Side-chain swaps in a minibinder against a Rho-binding antiterminator

The target was the Rho-binding antiterminator from Cytophagales.

Target sequence: MSTDYTPIDCHFYDLLEAAATLRRRVDLQYFNDLRQLCLASGVIDTLLVRDKVEYMRLKSGEEIRLDHIIRLDDTPAPAYADFPDFSLGC

Starting binder: SEYEEVLEKLKNGIATMGNFTVRKLAKNFYKVLWVPDPEDGPYIEIFIDGPPKEMAEKFKIIVKRLSQ

Here is the predicted structure of the unmutated complex.
């Protein structure tokens, strides 16, 4: 029925919100809803909530669950602190 | 299929299909790059891995999902 969602760390949320508000280009590492590892570069269109699940929408139209974000720029999400950085040559 | 043909072209380089570029990184490991707006828009890189039989299907699903 409802999707299992865990709200992310508040500090990490604030970093996402700040980047969105500033309209600056960000580099993201995340898992999409097909469980594929993704890297995206672009501007955050908005943060939104749907059915108590928090999402980020990029200007590309891609919507990403906040709890599936592994890294914003050089800052890993705390839940993924031990996850390898997959960016080639970041 | 068209998707299988694109993957077979990736001997030592990259192949393009519309707004998608595919590069072979290693055996059974590919990167799909999507650039919906080439000027100054966002782009997305998606990594797919697995047996060759599944690669064309994964690429097809990515293209259909992002092309809407």
């Amino acid at each position: 029925m409802s999707t299992d969602y865990t709200p992310i760390d508040c500090h990490f949320y604030d970093l996402l919100e700040a980047a969105a508000t500033l309209r600056r280009r960000v580099d993201l590492q995340y898992f999409n809803d097909l469980r594929q590892l993704c890297l995206a570069s672009g501007v955050i269109d908005t943060l939104l909530v749907r059915d108590k699940v928090e999402y980020m929408r990029l200007k590309s139209g891609e919507e990403i669950r906040l709890d599936h974000i592994i890294r914003l720029d050089d800052t890993p999400a705390p839940a993924y602190a031990d996850f390898p950085d997959f960016s080639l040559g970041c | 299929s068209e998707y299988e043909e694109v993957l077979e072209k990736l001997k030592n380089g990259i192949a393009t299909m519309g707004n998608f570029t595919v590069r072979k990184l290693a055996k059974n490991f590919y990167k799909v790059l999507w650039v919906p707006d080439p000027e100054d828009g966002p782009y997305i890189e998606i990594f797919i891995d697995g047996p060759p039989k599944e690669m064309a299907e994964k690429f097809k699903i990515i293209v259909k999902r992002l092309s809407q």

All structures and outcomes here were predicted by computer, and none was checked by experiment.

The first mutant, I46T, was computed to be favorable and became the incumbent, the design to build on and beat. On the binder's fourth strand, threonine lay against target Gln36 and Cys38 just as isoleucine had, while binder Pro42 lost contact with target Ser60. The contacts did not explain the gain.

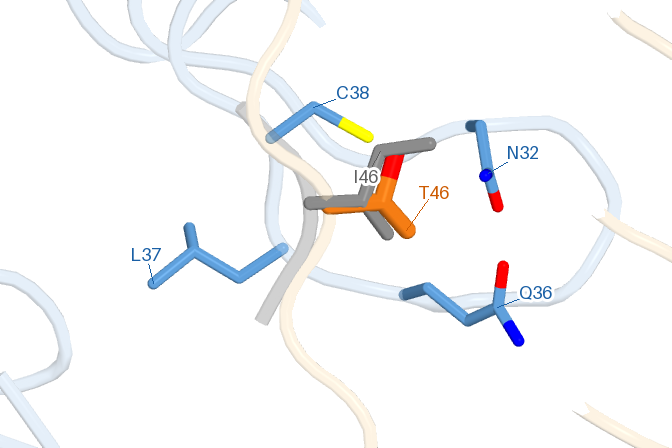
I46T is shown near target Gln36 and Cys38, with the old side chain gray, the new one orange and target residues blue. Only one of the repeated predictions is pictured each time, with dashes for its possible hydrogen bonds; only those that persist from model to model count as bonds in the text.

I62V+L66I came out strongly unfavorable. Both positions sat in the binder's second helix, where Ile62 had grazed target Gln36 and Leu66 had grazed target Glu62. The mutant could not be placed reliably on the target, leaving no new contacts to interpret.

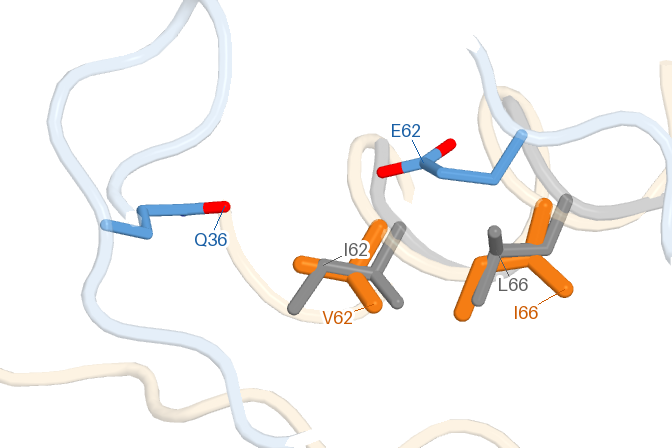
I62V+L66I is overlaid on the earlier pose beside target Gln36 and Glu62.

P42D+K58N was computed to be favorable, and both swaps were kept. The binder's loop proline had only brushed the target, whereas Asp42 formed salt bridges with target Arg25 and Lys59 and rested against Gly42. Binder Asp40 also engaged those basic residues. Helix position 58 made no stable contact before or after, so charge pairing seemed the likelier cause, though neither swap was tested alone.

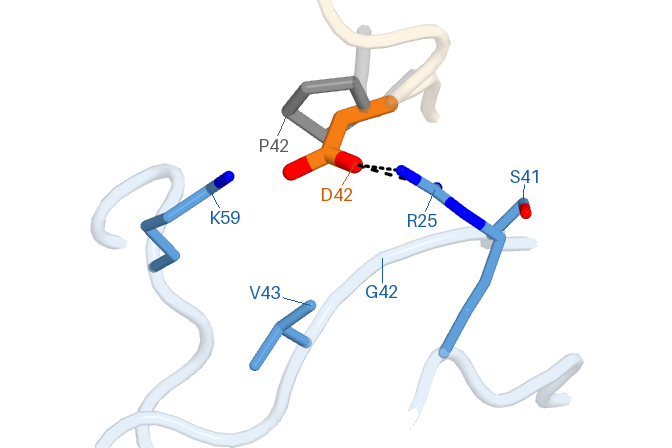
P42D is shown with target Arg25, Gly42 and Lys59.

For F29M+I44K, the prediction was highly unfavorable. On the third strand, binder residue 29 lost its faint contact with target Phe86. On the fourth, Lys44 added a salt bridge to target Glu62, but binder Arg65 lost its own bridge there, and the acidic loop lost its bridges to target Lys59. The new charge may have disturbed existing pairs, although the methionine could also have contributed.

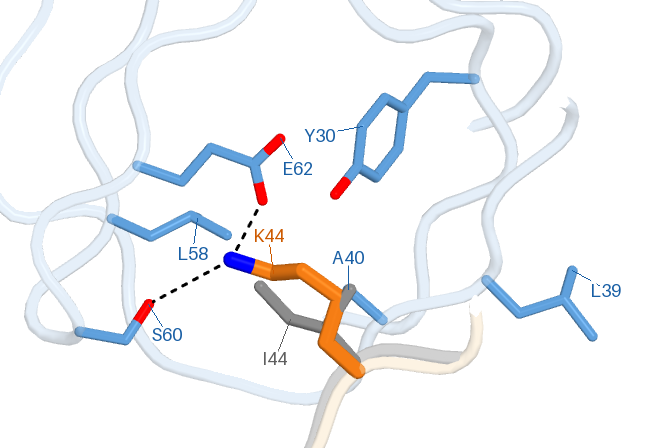
I44K appears among target Tyr30, Ser60 and Glu62.

I44K+E45M was also unfavorable by a wide computed margin. Binder Ile44 had leaned on target Glu62 while its neighbor Glu45 paired backbones with target Leu39, and the mutant gave no trustworthy complex. This added to the suspicion of Lys44 without isolating it.

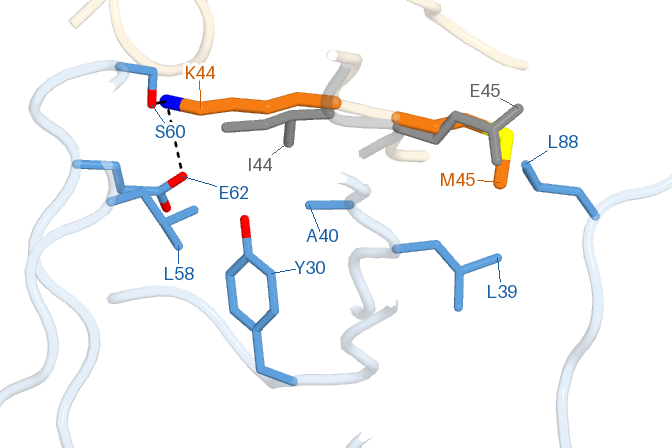
I44K+E45M is drawn with target Leu39 and Glu62.

D42E was computed to be neutral and was not kept. The longer loop acid gave up the salt bridges to target Arg25 and Lys59, instead lying against Gly42 and Lys59 and hydrogen bonding to the Val43 backbone. Binder Gly41 gained a backbone hydrogen bond to target Arg25, so the new contacts may have offset the losses.

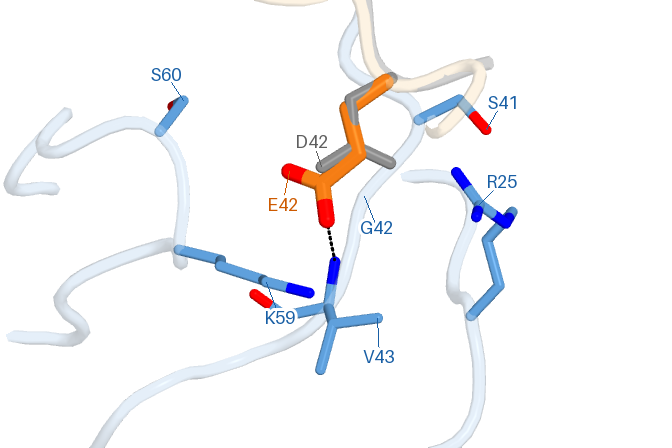
D42E is shown beside target Gly42, Val43 and Lys59.

W34Y made no appreciable difference to the prediction. The third-strand tryptophan had rested on target Ser60, whereas tyrosine found no lasting partner, and binder Leu66 settled against target Glu62. The tryptophan contact appeared dispensable.

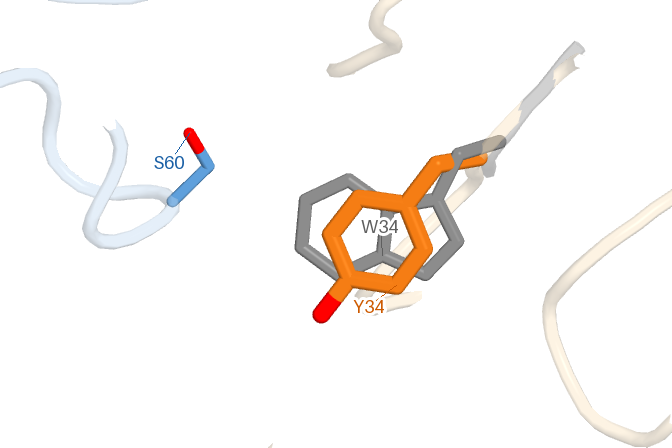
W34Y is shown next to target Ser60.

The I48L mutant likewise came out neutral. Either isomer on the fourth strand only skimmed target Gln36. Elsewhere, binder Ile61 met target Leu34 and binder Asp42 lost its bridge to target Lys59, suggesting that this bridge was not essential.

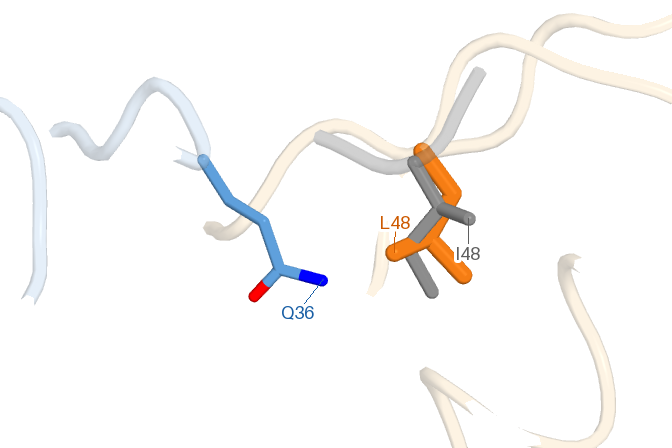
I48L appears alongside target Gln36.

D42L+E45T was computed to be strongly unfavorable, with no reliable placement of the binder. Leucine removed the loop charge that had paired with target Arg25 and Lys59, while threonine put a branched side chain where the strand bonded to target Leu39. Either swap, or both, could have been responsible.

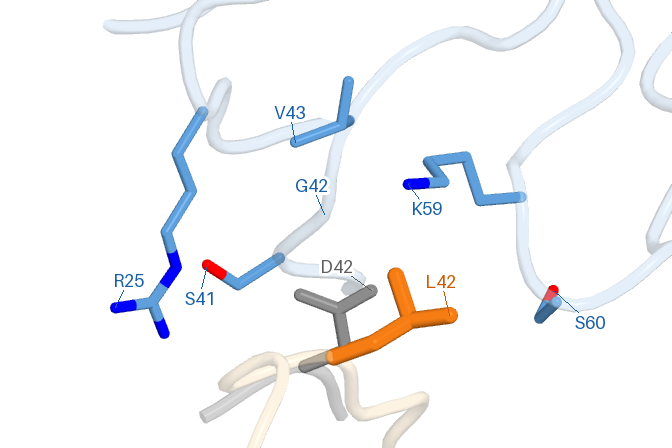
D42L is drawn with target Arg25, Gly42 and Lys59.

On its own, L66I was predicted to be unfavorable. This helix position lost its light touch on target Glu62, and binder Asp42 no longer bridged to target Lys59. Beta-branched residues suit helices less well than leucine does, which may have mattered more than those small contact changes.

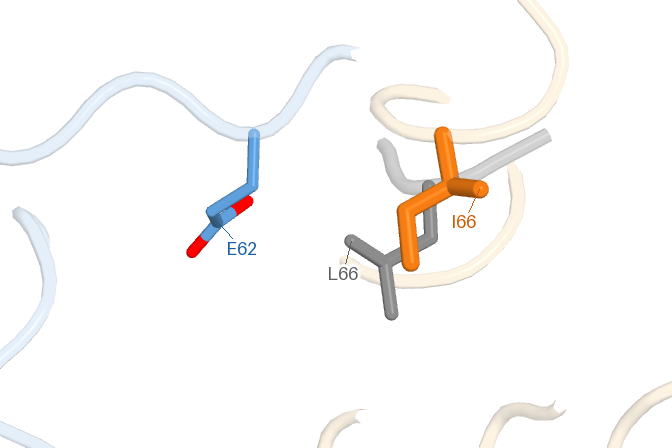
L66I is shown near target Glu62.

Y43E+E45Y gave an unfavorable computed result. Both strand positions kept their backbone hydrogen bonds, and binder Tyr45 added side-chain contact with target Leu39. However, binder residue 43 stopped packing against target Ser41, and binder Trp34 and Thr46 lost their packing with target Ser60 and Gln36, respectively. Removing the ring at 43 was a plausible but unproven cause.

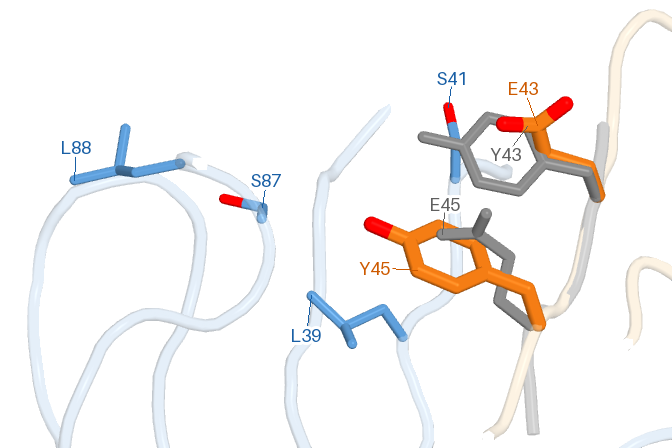
Y43E+E45Y appears with target Leu39 and Ser41.

E45W+R65Y was computed to be level with the incumbent. Binder Trp45 preserved the backbone bond to target Leu39. In the helix, Tyr65 traded arginine's salt bridge with target Glu62 for contact along target Asn32, Asp33 and Leu34, including a hydrogen bond to the Asp33 backbone. Aromatic packing may have made up for the lost charge pair.

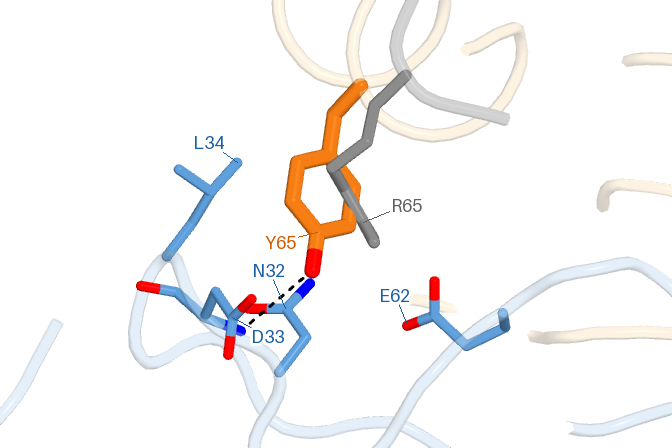
R65Y is shown with target Asn32, Asp33, Leu34 and Glu62.

G41D left the prediction essentially unchanged. The backbone of binder Asp41 took up a hydrogen bond to target Arg25 as its loop neighbor Asp40 lost one, so the interaction seemed simply to have moved over.

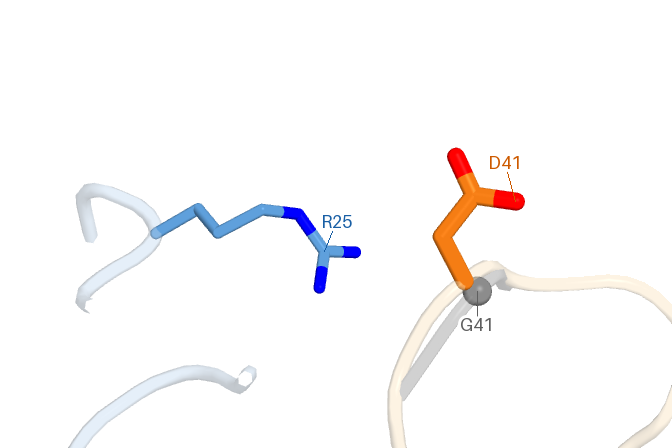
G41D is drawn beside target Arg25.

The computed effect of D42H+N58T was neutral too. Binder His42 lay against target Gly42 and Val43, the loop's salt bridges disappeared, and helix residue Thr58 just reached target Gln36. Binder Gly41 gained a backbone bond to target Arg25. An acid at 42 thus appeared replaceable when other contacts formed.

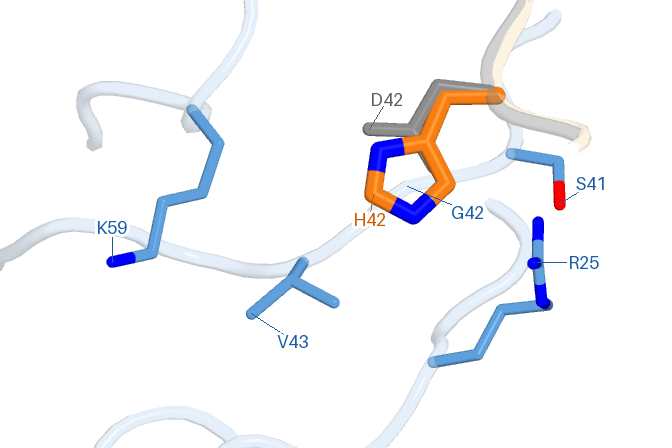
D42H appears among target Arg25, Gly42 and Val43.

N58Y+I62H was computed to be unfavorable. In the binder's helix, previously unengaged position 58 made only glancing contact with target Asn32, Leu34 and Gln36, while position 62 shifted its slight contact from target Gln36 to Glu62. Binder Phe47 lost its packing against target Leu37, so the new rings may have unsettled the nearby strand.

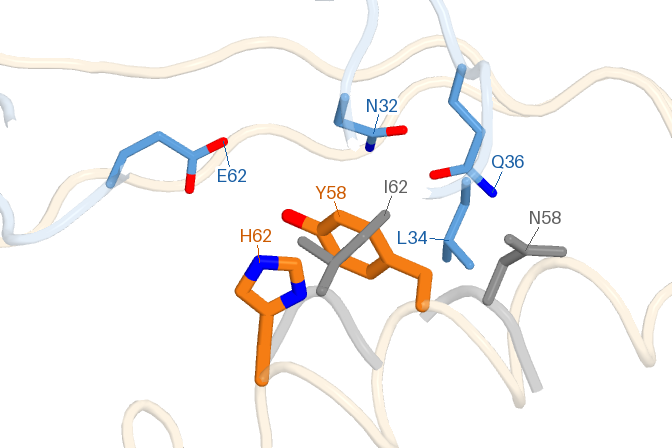
N58Y+I62H is shown near target Leu34, Gln36 and Glu62, with the old binder overlaid on the new pose.

E45A+R65M was neither favorable nor unfavorable in the calculation. Even alanine held the strand's backbone bond to target Leu39. Binder Met65 lost the bridge to target Glu62 and scarcely reached Asn32. Possibly in compensation, binder Phe29 and Phe47 closed on target Phe86, and binder Tyr43 on target Ala40.

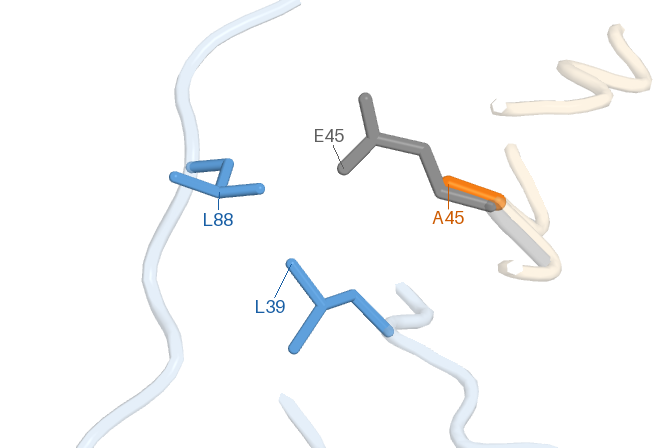
E45A is drawn with target Leu39 and Leu88.

E45Q had a neutral computed effect. The backbone bond to target Leu39 persisted and no other contact changed, suggesting that the charge at binder position 45 contributed little.

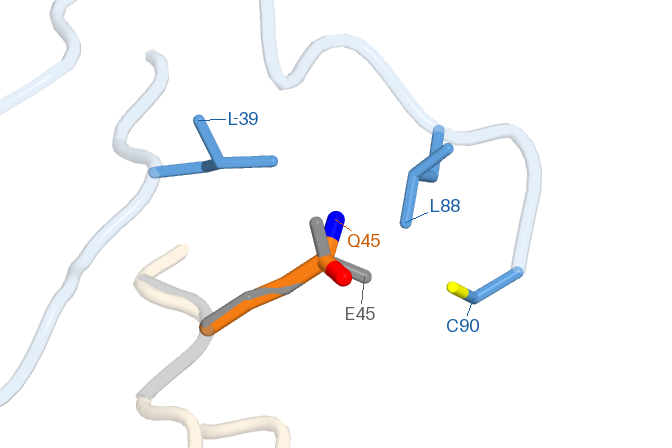
E45Q appears near target Leu39, Leu88 and Cys90.

Y43F+T46I was computed to be favorable and replaced the incumbent. Binder Phe43 kept both the backbone bond and the packing with target Ser41 without a hydroxyl. Binder Ile46 met target Gln36 and Cys38 as threonine had, and binder Ile61 gained contact with target Leu34. Because this reversed the favorable I46T swap, either Phe43 outweighed a cost or the preference at 46 had changed with its surroundings. The contacts could not settle which.

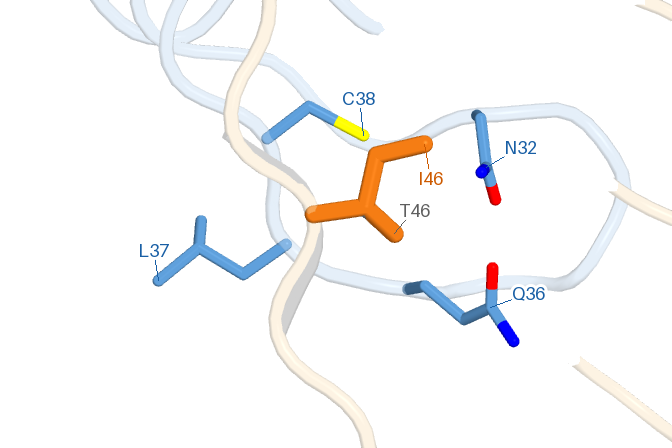
T46I is shown with target Gln36, Leu37 and Cys38.

That mutant was the best overall. It differed from the starting binder by P42D+Y43F+K58N and was computed to be far more favorable.

Final binder: SEYEEVLEKLKNGIATMGNFTVRKLAKNFYKVLWVPDPEDGDFIEIFIDGPPKEMAENFKIIVKRLSQ

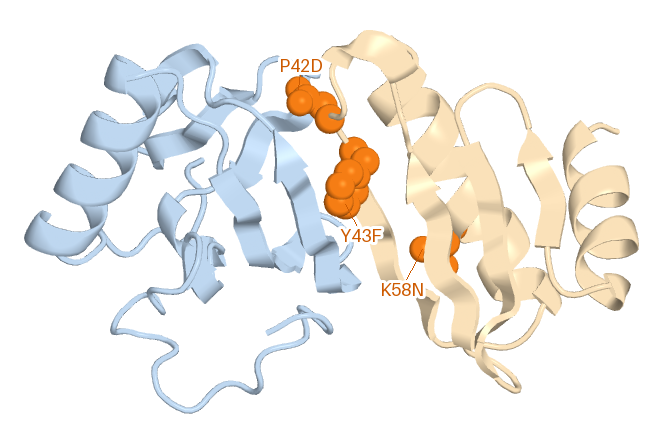
The whole final complex is shown with the target pale blue, the binder pale orange and side chains that differ from the start as orange spheres.

Taken together, the predictions favored a binder strand paired with the target's, with the backbones of binder residues 43, 45 and 47 bonded to target Ser41, Leu39 and Leu37. The best version had phenylalanines at 43 and 47, isoleucine at 44 and a beta-branched residue at 46. Position 45 acted mainly through its backbone and accepted glutamine, alanine or tryptophan, although methionine, threonine and tyrosine appeared only in unfavorable pairs.

Beside that strand, the predictions favored an acidic binder loop, with Asp40 and Asp42 facing target Arg25 and Lys59, while tolerating glutamate or histidine at 42. In the final helix, binder Asn58 hydrogen bonded to target Gln36, hydrophobic Ile61 covered target Leu34, and the replaceable Arg65 paired with target Asp33. The clearest swap to avoid was L66I. Lysine at 44, leucine at 42, an acid at 43 and replacements for Ile62 were also suspect, though each was seen only alongside another swap.